# Antibody Fv variants against a DUF2007 domain-containing protein

The target is a DUF2007 domain-containing protein from an Omnitrophica bacterium.

Target sequence: MSQLVKIKTFRSEIEAEVAATVLREEGIEPYIHSDDAGGFEPQLQITRGVDLLVEEEDSERALELLAANASPQRD

Starting Fv, numbered sequentially along each chain: VH: EVKLEESGGGLVQPGGSMKLSCAASGFTFSDRNMDWVRQSPEKGLEWVAEIQPKSKNYAIHYAESVKGRFTVSRDDSKSSVYLQMNSLRAEDTGIYYCSGVYLLYWGQGTLVTVSA VL: QVVLTQSPGIMSASPGEKVTITCSASSSVSEMYWFQQKPGTSPKLWIYSTSQLVSGVPARFRGSGSGTSYSLTISRMEAEDAATYYCQQYDGNSATFGGGTKLEIK

All structures and effects described here come from computational prediction and assessment of the interface, not from measurement.

## CDR-H3, CDR-L2 and neighbouring positions

Heavy-chain Tyr105Met + light-chain Tyr48Lys ranks lower than the starting design, which serves as the initial baseline. The mutations remove aromatic rings from CDR-H3 and the light-chain framework. Neither design docks in a reliable orientation, so contacts cannot explain the difference.

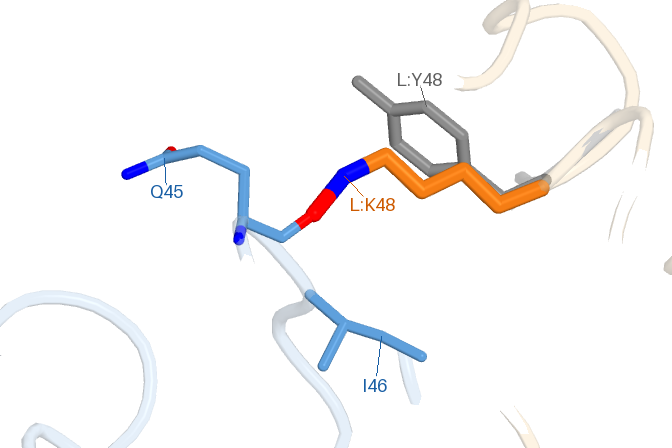
Light-chain Tyr48Lys with target Gln45 and Ile46, the old binder overlaid on the new pose; in the close-ups, old side chains are gray, new ones orange and target residues blue. Each close-up shows one of several predicted models, with close polar atoms joined by dashes; the text counts only contacts that most of the models share.

Light-chain Tyr48Lys + Gln52Tyr also underperforms in silico. It places a charge at the same framework position and a ring in CDR-L2, and the binding mode stays uncertain. Both variants so far share Lys48, but neither tests it alone.

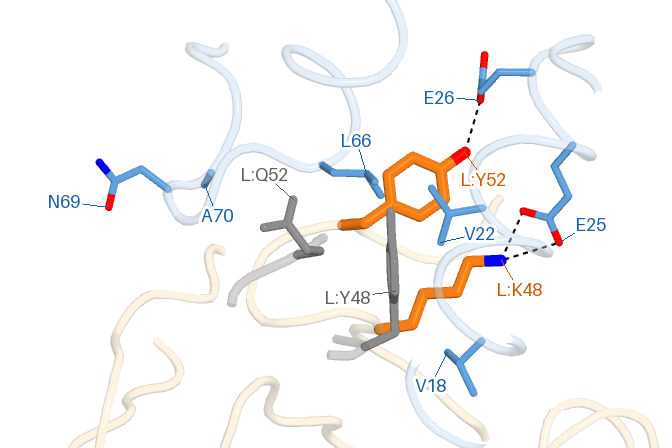
Light-chain Tyr48Lys + Gln52Tyr with target Val18, Val22, Glu25, Glu26, Leu66, Asn69 and Ala70.

Heavy-chain Leu104Ala + Tyr105Ala is predicted to impair binding. Two large CDR-H3 side chains shrink to methyl groups, which may leave less surface to bury, though there is no trustworthy pose to confirm this.

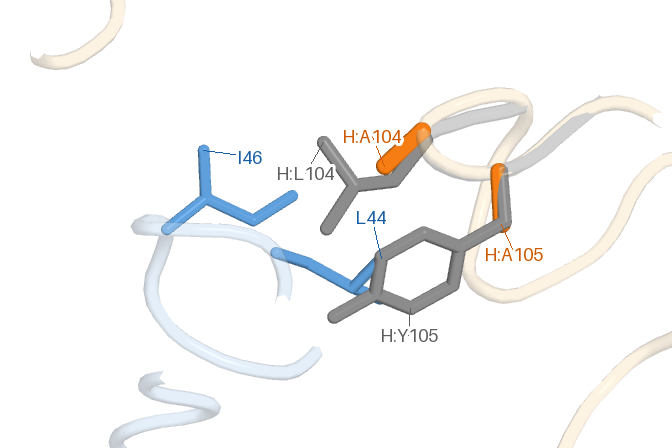
Heavy-chain Leu104Ala + Tyr105Ala with target Leu44 and Ile46, the old binder overlaid on the new pose.

With light-chain Tyr48Ala + Ser49Glu, predicted binding is weaker. The framework loses its ring and the adjacent CDR-L2 position gains a negative charge. The placement of the Fv is again unresolved.

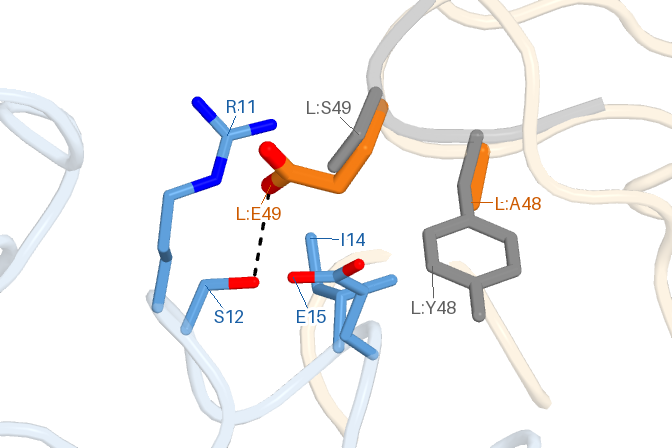
Light-chain Tyr48Ala + Ser49Glu with target Arg11, Ser12, Ile14 and Glu15, the old binder overlaid on the new pose.

Heavy-chain Gln52Arg, in CDR-H2, ranks lower. A positive charge might seem suited to this acidic target, but the model finds no dependable partner for either glutamine or arginine.

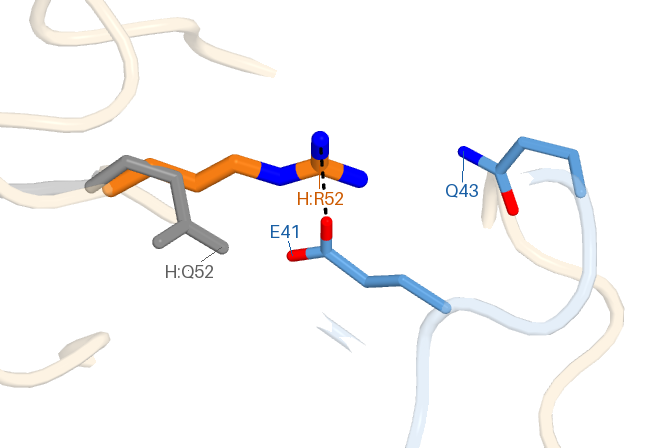
Heavy-chain Gln52Arg with target Glu41 and Gln43, the old binder overlaid on the new pose.

Light-chain Ala95Val is expected to reduce affinity. The larger, branched side chain in CDR-L3 leaves the docking ambiguous, and the cause of the decline is unknown. The starting design is still the baseline.

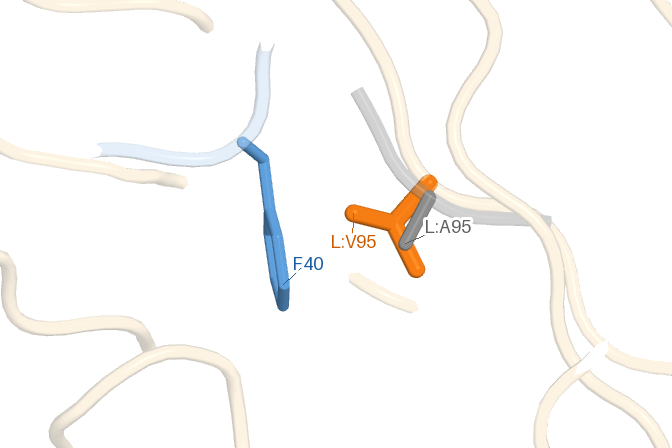
Light-chain Ala95Val with target Phe40, the old binder overlaid on the new pose.

Light-chain Gln52Leu is predicted to improve binding by a wide margin and becomes the new baseline. The Fv now has a well-defined pose, in which this CDR-L2 leucine rests against Phe10 on a target strand. Leucine is close to glutamine in size but has no amide needing hydrogen-bond partners, so it probably suits the aromatic surface better and helps fix the orientation.

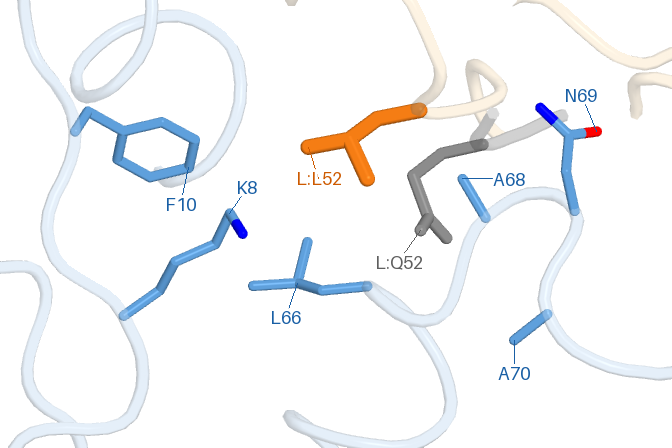
Light-chain Gln52Leu with target Lys8, Phe10, Leu66, Ala68, Asn69 and Ala70.

## CDR-H1, CDR-L1 and the loops facing the target helix

Heavy-chain Asp31Glu leaves the ranking essentially unchanged and is not kept. Neither acid makes lasting contact with the target from this CDR-H1 position, so the extra methylene appears to have little to act on.

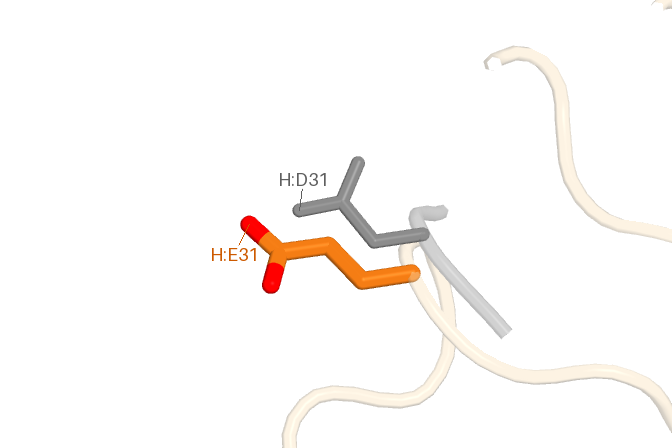
Heavy-chain Asp31Glu, with no target residue near enough to be drawn.

For light-chain Glu31Asn + Tyr33Ile, both in CDR-L1, predicted binding is much weaker. Light-chain Glu31 hydrogen-bonds to target Ser12 and lies against target Glu15 despite their shared charge. Asparagine keeps the Glu15 contact and removes the repulsion, but loses the hydrogen bond.

Meanwhile, light-chain Tyr33 grazes target Ser12, Ile14 and Glu15, whereas isoleucine makes no persistent contact. Light-chain Leu52 gains contact with target Lys8, which does not rescue the variant. A poorer fit at the start of the target helix may be responsible, but the two mutations cannot be separated.

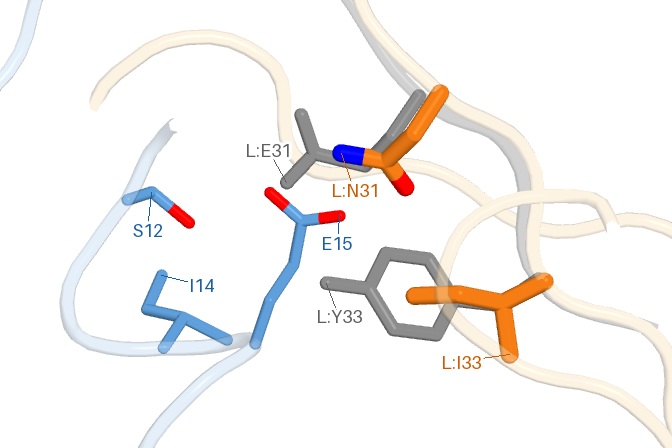
Light-chain Glu31Asn + Tyr33Ile with target Ser12, Ile14 and Glu15.

Heavy-chain Leu104Phe + light-chain Ser30Gly outperforms the baseline in silico, and both mutations join Leu52 in all later comparisons. In CDR-H3, the leucine reaches only target Thr21, while phenylalanine spreads across Val18, Thr21, Val22 and Glu25 of the helix. Nearby, heavy-chain Val101 loses its contact with target Thr21.

In CDR-L1, a marginal contact between serine and target Arg11 gives way to a hydrogen bond from the glycine backbone. The broad ring plausibly covers the largely nonpolar helix face better, but either mutation could account for the gain.

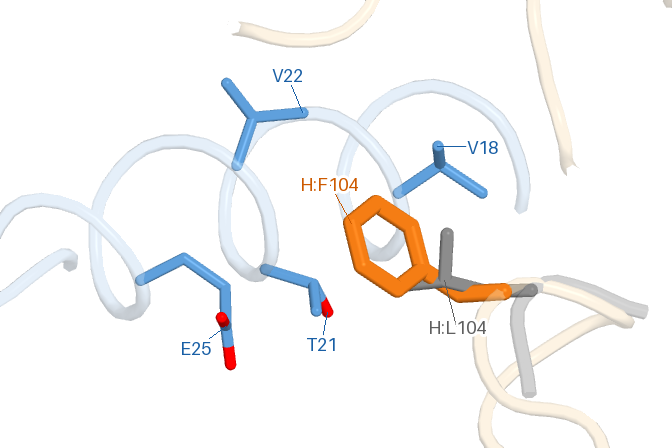
Heavy-chain Leu104Phe with target Val18, Thr21, Val22 and Glu25.

Light-chain Ser49Asp ranks about level with the baseline and is set aside. The CDR-L2 serine touches and hydrogen-bonds to target Glu15. Aspartate still touches Glu15 and also reaches target Phe10, but exchanges the hydrogen bond for a close pairing of negative charges.

Light-chain Tyr33 takes over as the hydrogen-bond partner of target Glu15, which may offset the cost. Light-chain Glu31 also loses its bond to target Ser12, suggesting that loss of this bond alone does not explain the large drop with Glu31Asn + Tyr33Ile.

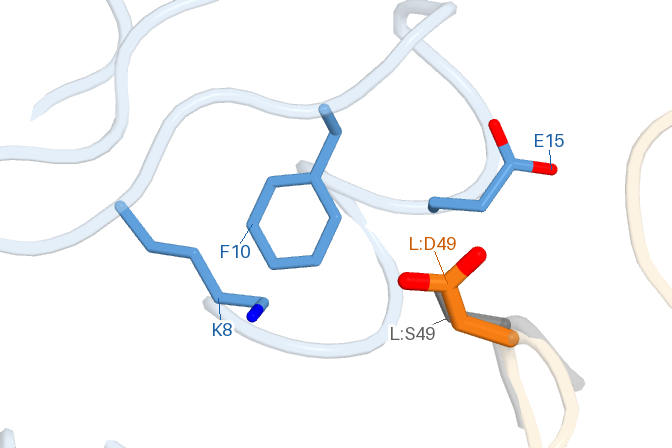
Light-chain Ser49Asp with target Lys8, Phe10 and Glu15.

Light-chain Gly30Leu has little effect on predicted binding, so glycine stays. The backbone hydrogen bond to target Arg11 survives, showing that it does not require glycine in the model, and leucine adds side-chain contact with the same residue.

Light-chain Glu31 leaves target Ser12 and the repulsion of Glu15 to form a salt bridge with Arg11. The hydrogen bond to target Glu15 passes from light-chain Ser49 to Tyr33. These polar arrangements seem roughly equivalent.

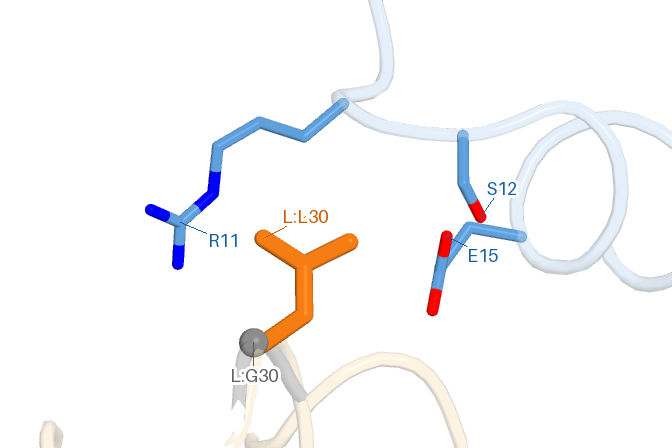
Light-chain Gly30Leu with target Arg11, Ser12 and Glu15.

## CDR-L2 and the surrounding contacts

Light-chain Leu52Lys + Tyr90Phe ranks far lower. In the baseline, Leu52 sits against target Phe10 and Ala68, and Tyr90 of CDR-L3 against target Ile14. The variant adopts a different pose: lysine forms a salt bridge with target Glu15 while lying near the like-charged Arg11, and phenylalanine meets target Phe40 and Pro42.

Loss of the nonpolar contact at Phe10 is a plausible cause, consistent with the earlier advantage of leucine over glutamine. The missing tyrosine hydroxyl may also matter, since neither mutation is tested alone.

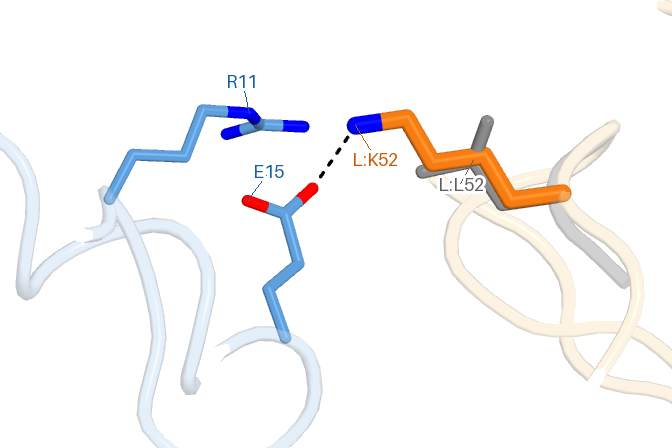
Light-chain Leu52Lys with target Arg11 and Glu15, the old binder overlaid on the new pose.

Light-chain Ser51Ala performs much like the baseline in silico and is not adopted. The CDR-L2 serine only brushes target Ala68 and Asn69, and alanine is similarly peripheral at target Ala70. The hydroxyl appears to contribute little along this target loop.

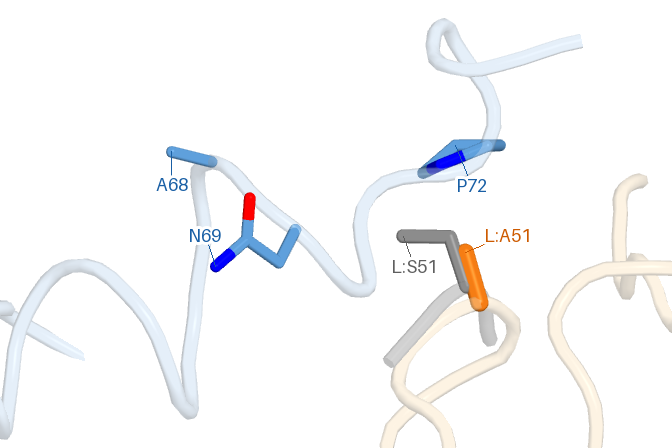
Light-chain Ser51Ala with target Ala68, Asn69 and Pro72.

Heavy-chain Arg32Lys + Phe104Leu is expected to reduce affinity. Arg32 in CDR-H1 forms a salt bridge with target Glu17 while sitting close to target Arg24. The shorter lysine loses the bridge but keeps the unfavorable neighbour. The return to leucine at heavy-chain 104 gives up target Val18, Val22 and Glu25, leaving only Thr21, and the pose shifts. The result fits a benefit from the ring, although the lost salt bridge could explain it too.

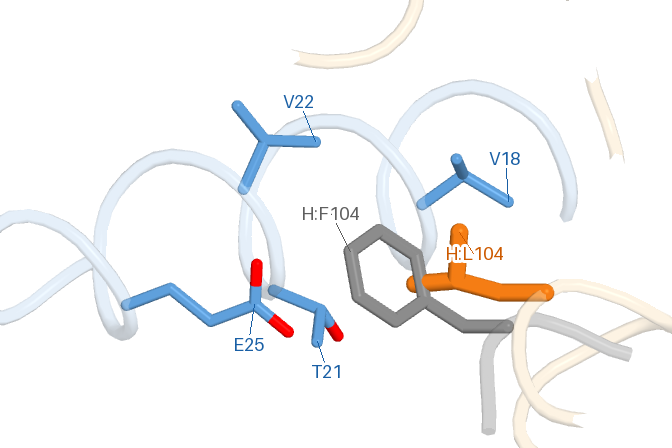
Heavy-chain Phe104Leu with target Val18, Thr21, Val22 and Glu25.

With light-chain Leu53Phe, predicted binding is about the same, and the baseline stands. Leucine at this CDR-L2 position has no consistent target contact, whereas phenylalanine reaches target Asn69. A ring against a polar loop residue probably buries too little nonpolar surface to matter.

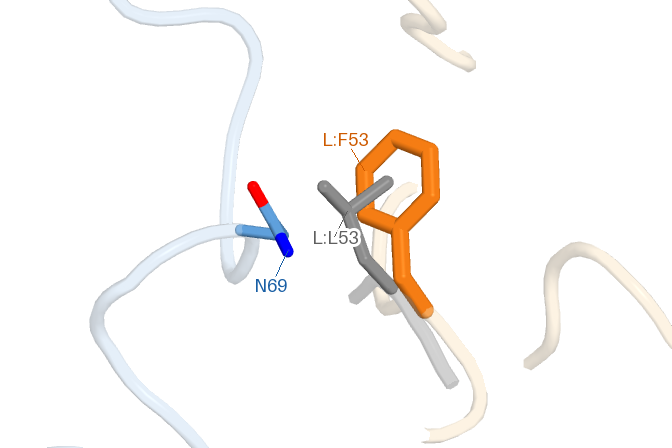
Light-chain Leu53Phe with target Asn69.

Light-chain Tyr48Phe is predicted to be roughly neutral, and tyrosine is retained. Both framework rings lie against Val18, Ala19 and Val22 of the target helix, so the hydroxyl appears dispensable. A role for the ring would fit the lower-ranking variants with lysine or alanine here, though those carried other mutations and lacked reliable poses.

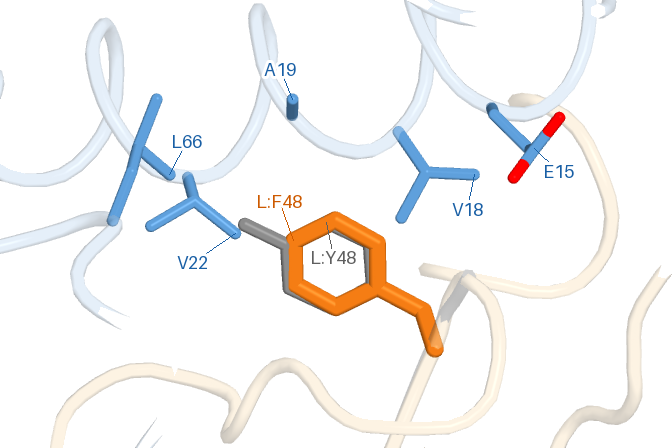
Light-chain Tyr48Phe with target Glu15, Val18, Ala19, Val22 and Leu66.

Light-chain Tyr33His ranks on a par with the baseline and is not carried forward. Tyrosine skims target Ser12, Ile14, Glu15 and Val18, while histidine settles against Glu15 and hydrogen-bonds to it. In exchange, light-chain Ser49 loses its own bond to that glutamate. Light-chain Glu31 again moves from target Ser12 and Glu15 into a salt bridge with Arg11. The new bonds seem to replace the old ones without a net gain.

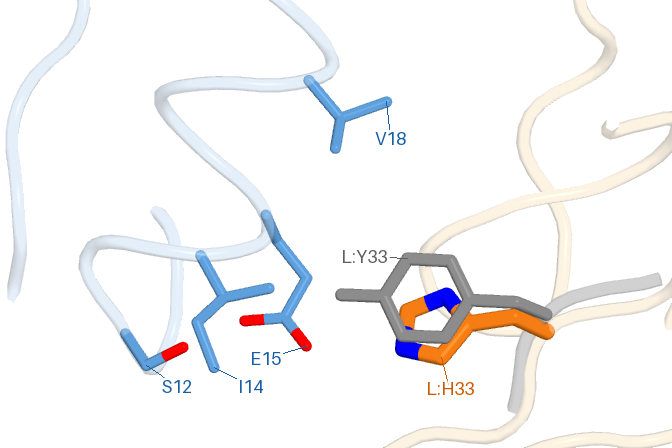
Light-chain Tyr33His with target Ser12, Ile14, Glu15 and Val18.

## The interface as a whole

The best design carries light-chain Gln52Leu + light-chain Ser30Gly + heavy-chain Leu104Phe. It ranks far higher than the starting Fv, and its interface is predicted with confidence.

Final Fv: VH: EVKLEESGGGLVQPGGSMKLSCAASGFTFSDRNMDWVRQSPEKGLEWVAEIQPKSKNYAIHYAESVKGRFTVSRDDSKSSVYLQMNSLRAEDTGIYYCSGVYLFYWGQGTLVTVSA VL: QVVLTQSPGIMSASPGEKVTITCSASSSVGEMYWFQQKPGTSPKLWIYSTSLLVSGVPARFRGSGSGTSYSLTISRMEAEDAATYYCQQYDGNSATFGGGTKLEIK

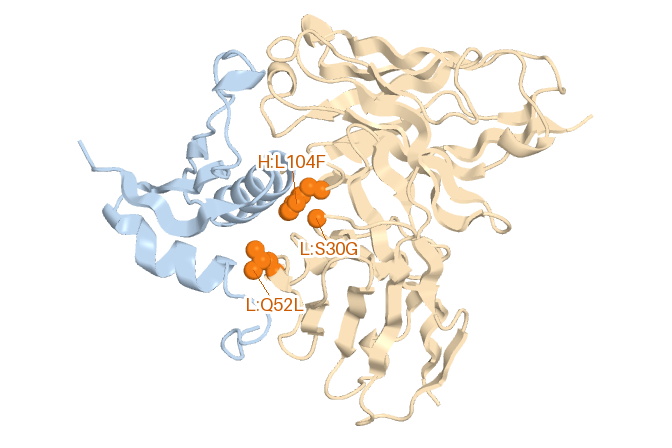
The whole final complex, with the target pale blue, the binder pale orange and the side chains that differ from the start as orange spheres.

The predictions favor a nonpolar side chain against target Phe10 and Ala68, supplied by light-chain Leu52, the only single mutation to raise the ranking. They also favor aromatic coverage of the target helix. Light-chain 48, as tyrosine or phenylalanine, covers Val18, Ala19 and Val22, and heavy-chain Phe104 spans Val18 to Glu25, although its benefit is never isolated. Heavy-chain Tyr105 meets target Thr21 and hydrogen-bonds to Glu25, while heavy-chain Tyr102 and light-chain Tyr90 both lie against target Ile14.

Around these rings, the model pairs positive side chains with the helix's acids: heavy-chain Arg32 with target Glu17, and heavy-chain Lys56, never varied, with target Glu13. Target Glu15 takes a hydrogen bond from light-chain 49 or 33, with no evident preference. Light-chain Glu31 can engage either target Ser12 or Arg11, and light-chain 30 binds Arg11 through its backbone as glycine or leucine.

The predictions argue against glutamine at light-chain 52 and, on the evidence of paired mutations only, against lysine there or removal of the ring at light-chain 48. They also disfavor replacing light-chain Glu31 and Tyr33 with asparagine and isoleucine, or shortening heavy-chain Arg32 and Phe104 together. The mutations tried at heavy-chain 31 and light-chain 51 and 53, at or beyond the rim of the interface, offer no predicted gain.